# A minibinder at the strand edge of a thioesterase

A phenylalanine marks one end of the binding site on this target, a thioesterase from Sphingomonadaceae. Its aromatic ring sits at the start of a strand whose backbone is open to pairing with another protein.

Target sequence: MGLKDDPARLLRDRYPMRFTTRILYSDMDAFRHLNNGATGRYLEEGRADLNMTVFGEDCMIDPPGGLQLLFATVTIDFIKQAHYPGTVEIATGLTRIGGSSYIIAQAAFQHDVCFALGEAVMVKAIDGRPKALTDDEKARMEGLSIG

Starting minibinder, 94 residues: PKIYRKELRQGDKTLIVEVEVPDPDTVILTGRHGSRKETFRQPVERMIEGGDPGEPLLMYLRSLVELFLIDARDFPDDALRALVEQFDLDEILN

Here is the predicted structure of the unmutated complex.
Amino acid sequence: MGLKDDPARLLRDRYPMRFTTRILYSDMDAFRHLNNGATGRYLEEGRADLNMTVFGEDCMIDPPGGLQLLFATVTIDFIKQAHYPGTVEIATGLTRIGGSSYIIAQAAFQHDVCFALGEAVMVKAIDGRPKALTDDEKARMEGLSIG
Amino acid sequence: PKIYRKELRQGDKTLIVEVEVPDPDTVILTGRHGSRKETFRQPVERMIEGGDPGEPLLMYLRSLVELFLIDARDFPDDALRALVEQFDLDEILN
């Protein structure tokens, strides 16, 4: 019943967007593993990259016209441990483009091993009310779908 | 498999926390505030390896407050710790 039950989610090459970050020593838990909160923050950065690609850089800092990009749900499936020192690659893409909503899917890798999967249900809103995605927004989203 | 639910209320704001063990090897932590939800699915071993499963649950609650942008004055750390203590995690995870 977890995200890993879809084996395509584990394949790095299915995701169109990527970024790499260095693991900070402060991101370790008491057992020398990357803590769950740090993984969550890395995944959030990947979602921010996708949102800025679709809606423009200002959408995260000073959104124009009352634009809000809200999550309804975030799910993280922690599969394996990741370790310091090293880097993490976050792979990000879309699995669904709805009328005013879209679903972001993500995978986190260390040394080519997927250690976590993420999924976020996002809603575009204007002044607190759901608002339809424009044709241009949908077109940019289609280029970001998981292949 | 049983879902153990507790609530922390502050005025008209509510943080709902659920712990579920759908099988002997998996724990699911879910937090809700308003219409928003965050779910962590992880091996039970990750919760119990430190000897106090309350600590990972507390860390999860702290992450919920940050993620939901909930006013920290409404859900202070002492309230989160008290919420953790309402769960019998030794029983739930055994």

Every structure described here, and every gain, loss or lack of change, is computed rather than measured.

That phenylalanine is target Phe71, and in the starting design binder Arg36, Leu67 and Phe68 gather around it. The binder's fourth strand runs alongside target Ala72 to Phe78, while its first helix reaches target Asn36 and Gln81. Each candidate is made from the reference, the best design so far, and compared with it. The starting design is the first reference.

## The strand pairing near target Asp77

What happens when R41Y puts a tyrosine on the binder's fourth strand?

R41Y is predicted to be strongly deleterious. In the reference, binder Arg41 lies against target Gly2 and Asp77, and its backbone hydrogen-bonds to those of target Ile76 and Phe78. The candidate cannot be placed reliably on the target, so its contacts are unknown. Tyrosine has the same backbone groups, which suggests that these alone do not secure the pairing.

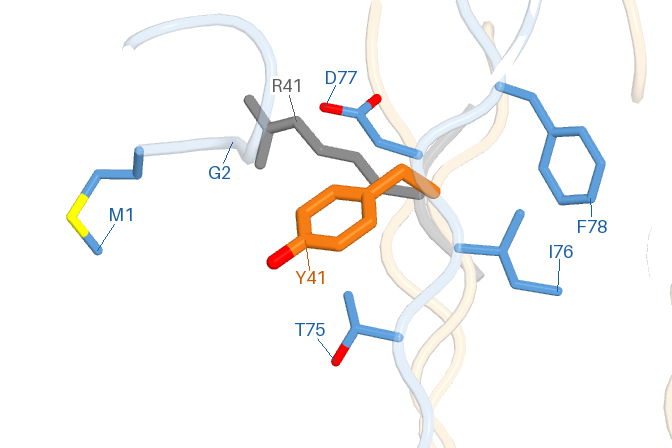
R41Y is laid onto the reference pose, with the old side chain gray, the new one orange and target residues, including Gly2 and Asp77, blue. Dashes in these pictures mark polar contacts in a single prediction; the text counts only contacts that most of the models share.

How does glutamine fare at the same position, in R41Q?

R41Q scores far below the reference. Glutamine is polar and flexible, but shorter than arginine and uncharged. No dependable complex emerges, so the difficulty here is not confined to rings.

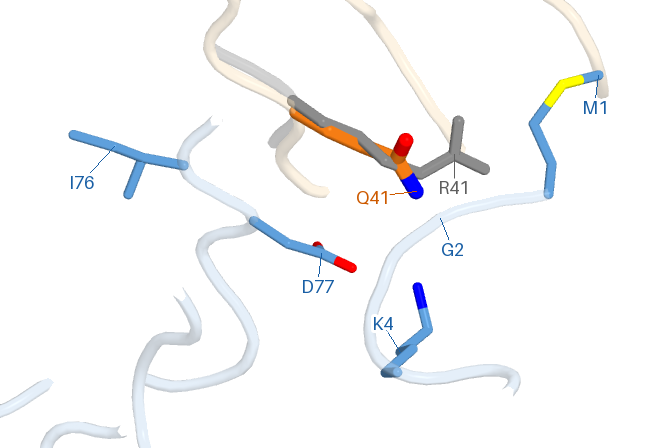
R41Q is shown with target Gly2, Lys4, Ile76 and Asp77.

What does reversing the charge with R41D do?

R41D is expected to hurt badly. A carboxylate beside target Asp77 could be repelled where arginine is attracted. This remains an inference, because the candidate has no clear bound arrangement to inspect.

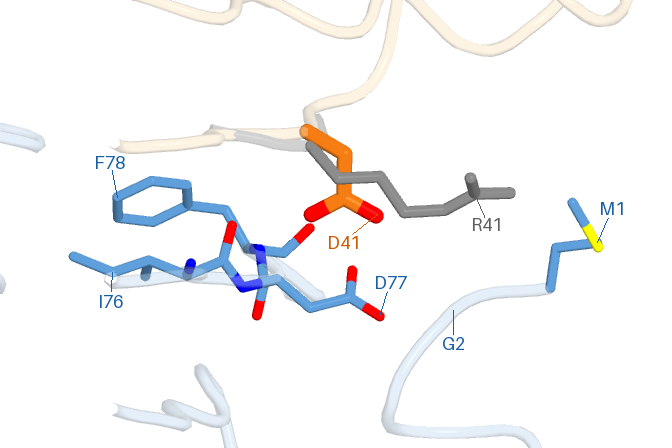
R41D is laid onto the reference pose near target Gly2, Asp77 and Phe78.

And what of R41F, with its wholly nonpolar side chain?

R41F is predicted to destabilize the complex greatly, and Arg41 stays in the binder. Placement is again uncertain. Since phenylalanine fares like tyrosine, the tyrosine hydroxyl is unlikely to explain that earlier loss.

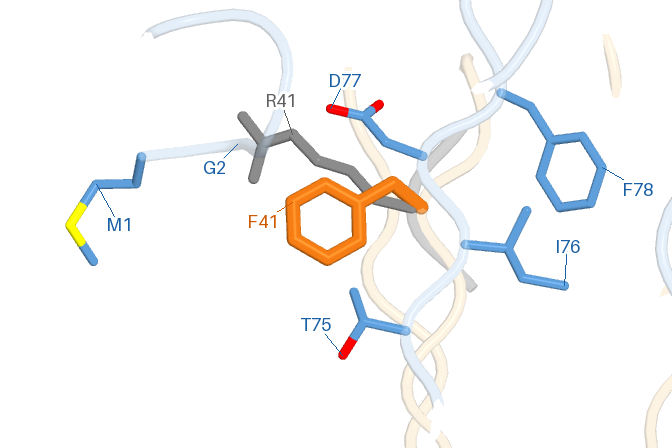
R41F is laid onto the reference pose beside target Gly2 and Thr75 to Phe78.

## The binder's first helix

Can lysine stand in for arginine in R46K?

R46K scores far below the reference and is set aside. Binder Arg46 hydrogen-bonds to target Asn36 and Gln81, whereas the lysine candidate finds no convincing position. The charge is unchanged, so arginine's reach or its broad, hydrogen-bonding guanidinium group may be what matters.

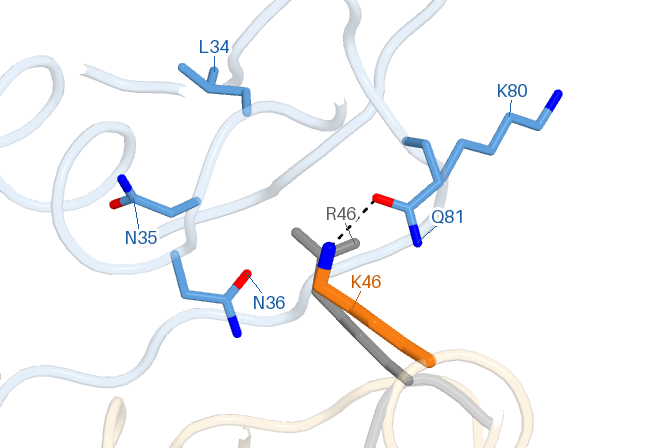
R46K is shown with target Asn36, Lys80 and Gln81.

## Along the binder's fourth strand

What follows when K37W and T39Y put aromatic rings on the same face of the strand?

Together they are predicted to be highly deleterious. In the reference, binder Lys37 pairs its backbone with target Ala72 and Val74 and rests on Thr73. Binder Thr39 pairs with target Val74 and Ile76 and rests on Thr75. The candidate yields no trustworthy complex. Large rings might crowd the paired strands, but neither edit can be blamed individually.

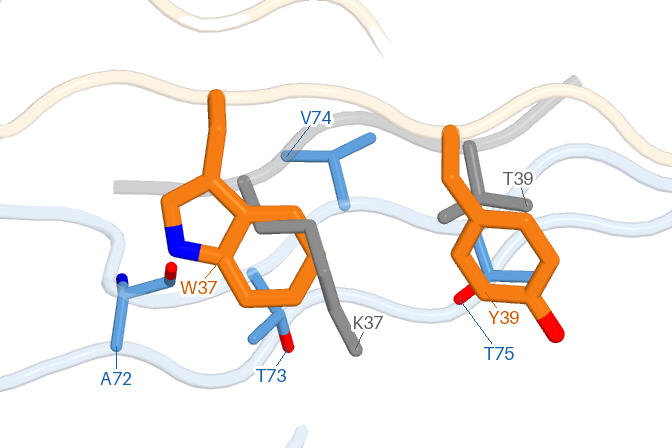
K37W and T39Y are shown along target Ala72 to Thr75.

How does R36Y combined with F40M compare?

The pair is expected to hurt and is not kept. Binder Tyr36 touches target Phe71, as arginine does. Binder Met40 retains the phenylalanine's contacts with target Asn36 and Phe78 but loses Ile76. Elsewhere, binder Glu38 gains contact with target Val74, and binder Arg46 loses its hydrogen bond to target Gln81. Methionine may fill this largely nonpolar patch less fully than a ring, though its effect is not isolated.

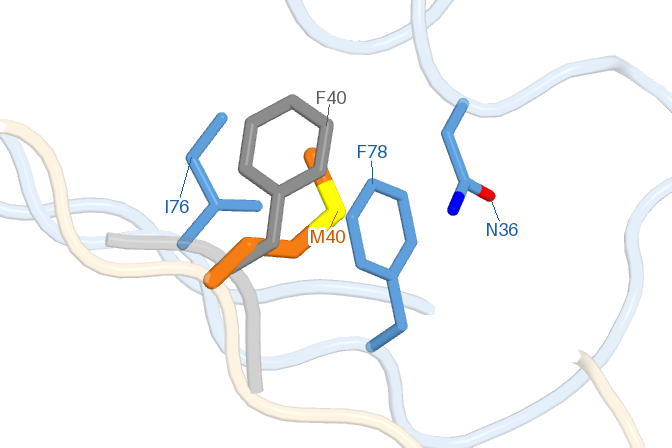
F40M is shown with target Asn36, Ile76 and Phe78.

What is the effect of shortening neighboring side chains with R36I and K37S?

This candidate scores above the reference and replaces it. Binder Ile36 contacts target Ala72 as well as Phe71. Binder Ser37 preserves the backbone pairing but gives up lysine's contact with target Thr73. The shifts at binder Glu38 and Arg46 seen in the previous candidate recur, so they cannot by themselves explain the opposite outcomes. Either edit could be responsible, and both go forward.

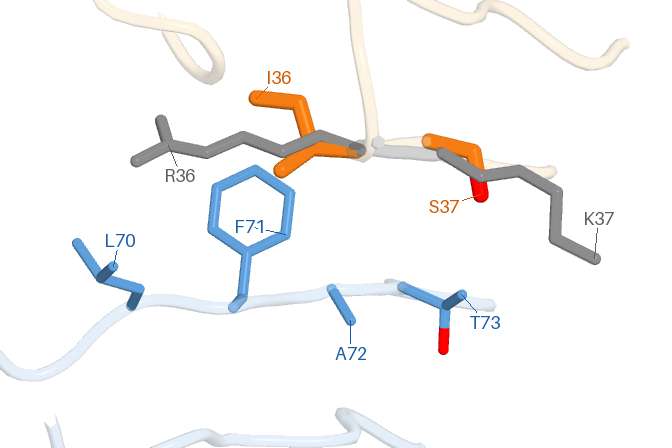
R36I and K37S are shown beside target Leu70 to Thr73.

What do I36F on the strand and G50L in a binder loop do together?

They are predicted to destabilize the complex and are dropped. Binder Phe36 keeps target Phe71 but loses Ala72. Binder Leu50 settles against target Phe31, which glycine only grazes. An added hydrophobic contact thus guarantees nothing, and the cost could lie in either the new ring or the loss of glycine's flexibility.

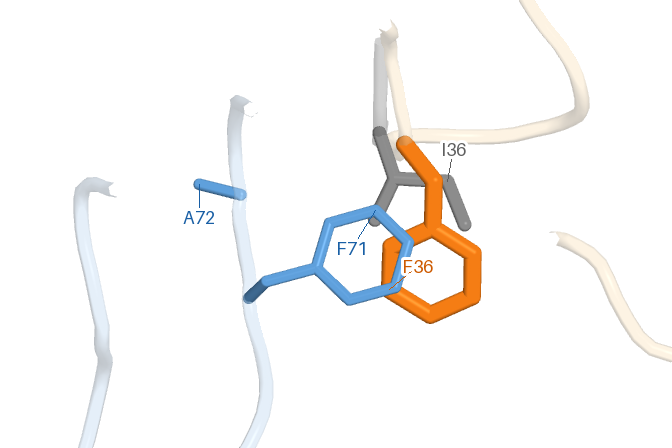
I36F is shown with target Phe71 and Ala72.

How does the design respond to I3K, on its first strand, together with S37A?

The combination is predicted to be neutral, so the reference stands. Binder position 3 has no lasting target contact with either side chain. Binder Ala37 makes the same backbone bonds to target Ala72 and Val74 as serine, suggesting that the hydroxyl is dispensable.

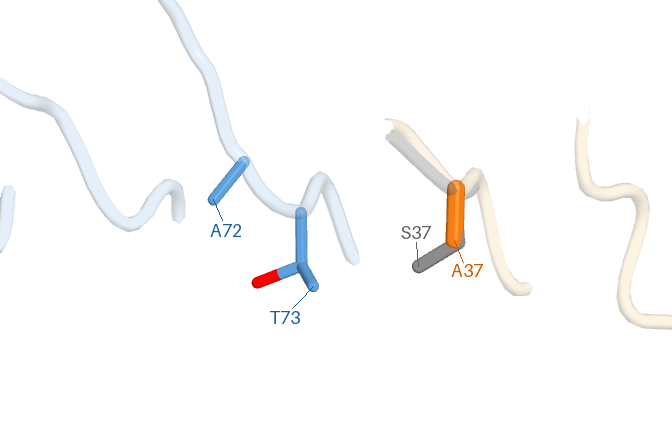
S37A is shown with target Ala72 and Thr73.

Where does a candidate with I36L and R41W stand?

It scores far below the reference. There, binder Ile36 meets target Phe71 and Ala72, and binder Arg41 adds a hydrogen bond to the backbone of target Met1 to its earlier contacts. The candidate's position is too uncertain for comparison. The loss resembles those with other aromatics at binder position 41, although leucine may contribute.

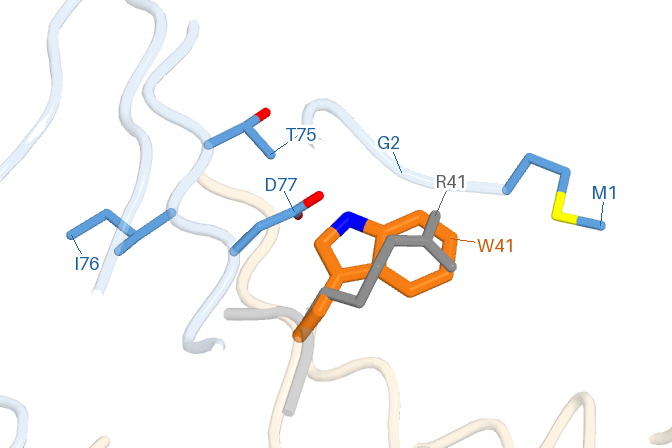
R41W is laid onto the reference pose near target Met1, Gly2 and Asp77.

What does P43Y do farther along the fourth strand?

P43Y is expected to hurt severely. Binder Pro43 only brushes target Phe78, yet with tyrosine no well-defined complex is predicted. The contacts do not explain this. Proline may shape the binder's own backbone, or tyrosine may lack room.

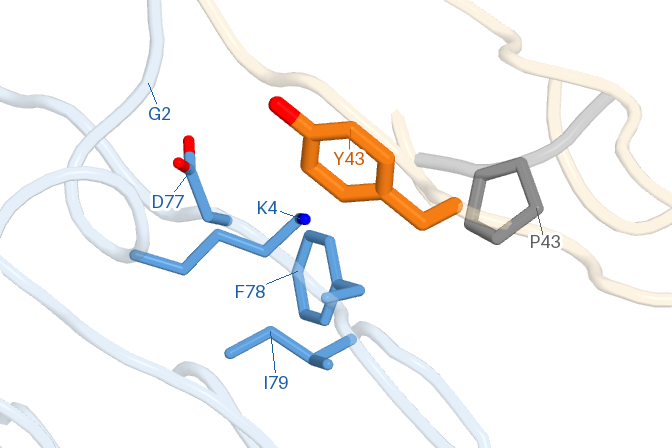
P43Y is shown with target Gly2, Lys4 and Asp77 to Ile79.

How does asparagine fare in R41N?

R41N is predicted to be neutral and is not adopted. Binder Asn41 keeps the backbone bonds to target Ile76 and Phe78 and the contact with Asp77, while losing Met1 and Gly2. Positive charge therefore appears unnecessary here, at least in this reference. The contacts do not reveal why glutamine fares so differently, and that edit belongs to a different background, without R36I and K37S.

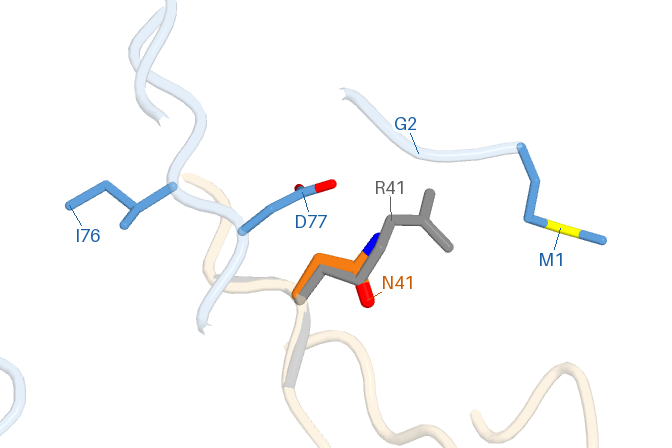
R41N is shown with target Met1, Gly2, Ile76 and Asp77.

## Around target Phe71

What comes of Y4S on the binder's first strand with E38I on its fourth?

The pair is predicted to be beneficial and gives the new reference. Binder Ile38 lies against target Phe71, whereas glutamate touches target Val74, and binder Leu67 loses its contact with that ring. Isoleucine favors strands and plausibly suits this nonpolar surface better than a carboxylate. Binder position 4 makes no persistent target contact before or after, but Y4S could act through the fold, so the credit cannot be divided.

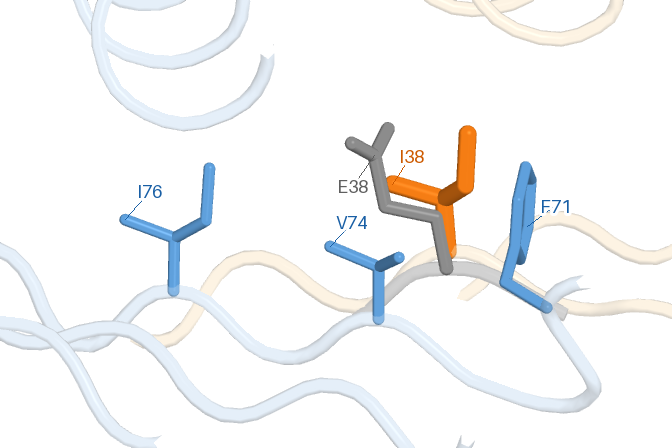
E38I is shown with target Phe71, Val74 and Ile76.

What happens when I36R puts the starting residue back?

I36R is predicted to stabilize the complex and is carried forward. Binder Arg36 gives up target Ala72 but still lies on Phe71, and now hydrogen-bonds to its backbone. Binder Leu67 also gains contact with target Gly40. Arginine may suit the spot by offering both a nonpolar stem and a polar tip. The earlier gain from R36I with K37S may therefore owe little to isoleucine, though the surroundings have since changed.

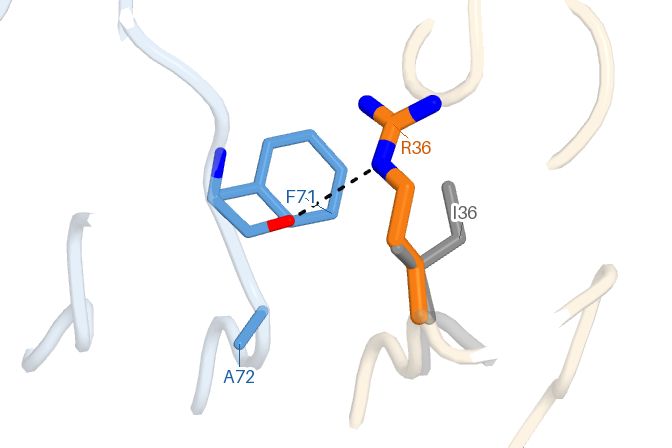
I36R is shown with target Phe71 and Ala72.

How does F68G, in the loop after the binder's second helix, affect the design?

F68G is expected to help, and the candidate becomes the reference. Binder Phe68 rests on target Phe71, which glycine scarcely reaches. However, binder Leu69 now meets that ring, and binder Ile38 gains target Val74. Removing bulk and loosening the loop may let these neighbors fit better.

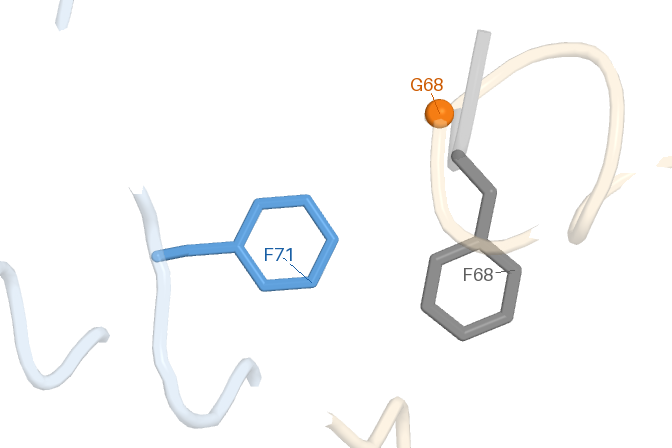
F68G is shown with target Phe71.

What does a branched side chain do in S37I?

S37I scores about level with the reference, so serine stays. The backbone bonds to target Ala72 and Val74 persist, isoleucine adds no contact, and binder Ile38 loses target Val74. As the alanine candidate also suggests, this position seems to work mainly through its backbone.

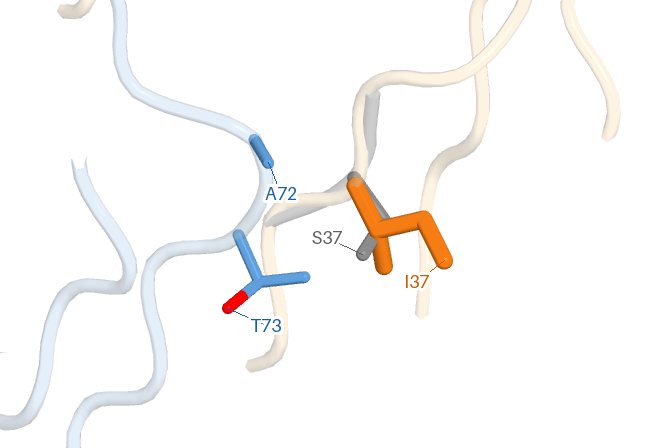
S37I is shown with target Ala72 and Thr73.

## The whole interface

The best design is the F68G candidate, which differs from the start by Y4S, K37S, E38I and F68G. It scores far above the starting design, and its interface is predicted with confidence.

Final sequence: PKISRKELRQGDKTLIVEVEVPDPDTVILTGRHGSRSITFRQPVERMIEGGDPGEPLLMYLRSLVELGLIDARDFPDDALRALVEQFDLDEILN

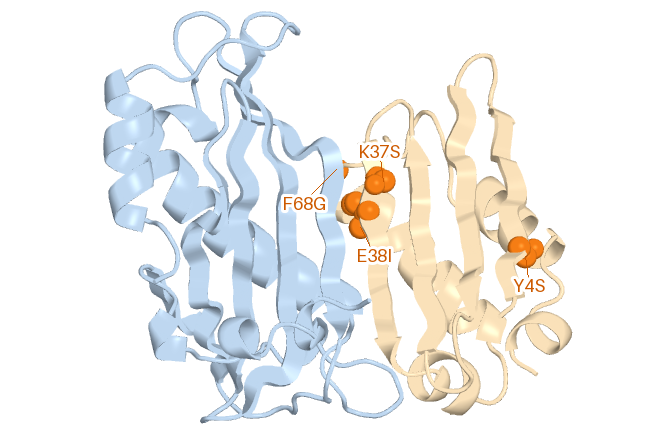
The final complex is shown with the target pale blue, the binder pale orange and the side chains that differ from the start as orange spheres.

The predictions favor a binder strand that pairs with target Ala72, Val74, Ile76 and Phe78 through the backbone of binder positions 37, 39 and 41. Serine, alanine and isoleucine all appear acceptable at 37, with threonine retained at 39. At 41 they favor arginine, or asparagine in the one background examined.

Around target Phe71, the favored binder has arginine at 36, isoleucine at 38 and glycine at 68, with Leu69 against the ring. Near target Asn36 and Phe78, it keeps an aromatic Phe40 and the hydrogen-bonding Gln42 and Arg46, the last also reaching the backbone of target Lys80. On the second helix, binder Glu66 forms a salt bridge with the target's own Arg41, and binder Leu67 lies against target Gly40 and Arg41. Binder positions 42, 66, 67 and 69 are supported by modelled contacts only, since no candidate edits them.

The predictions disfavor aromatics, glutamine or aspartate at binder position 41, lysine at 46 and tyrosine in place of Pro43. Rings at 36, 37 or 39, methionine at 40 and leucine at 50 also call for caution, though each appears only alongside another edit.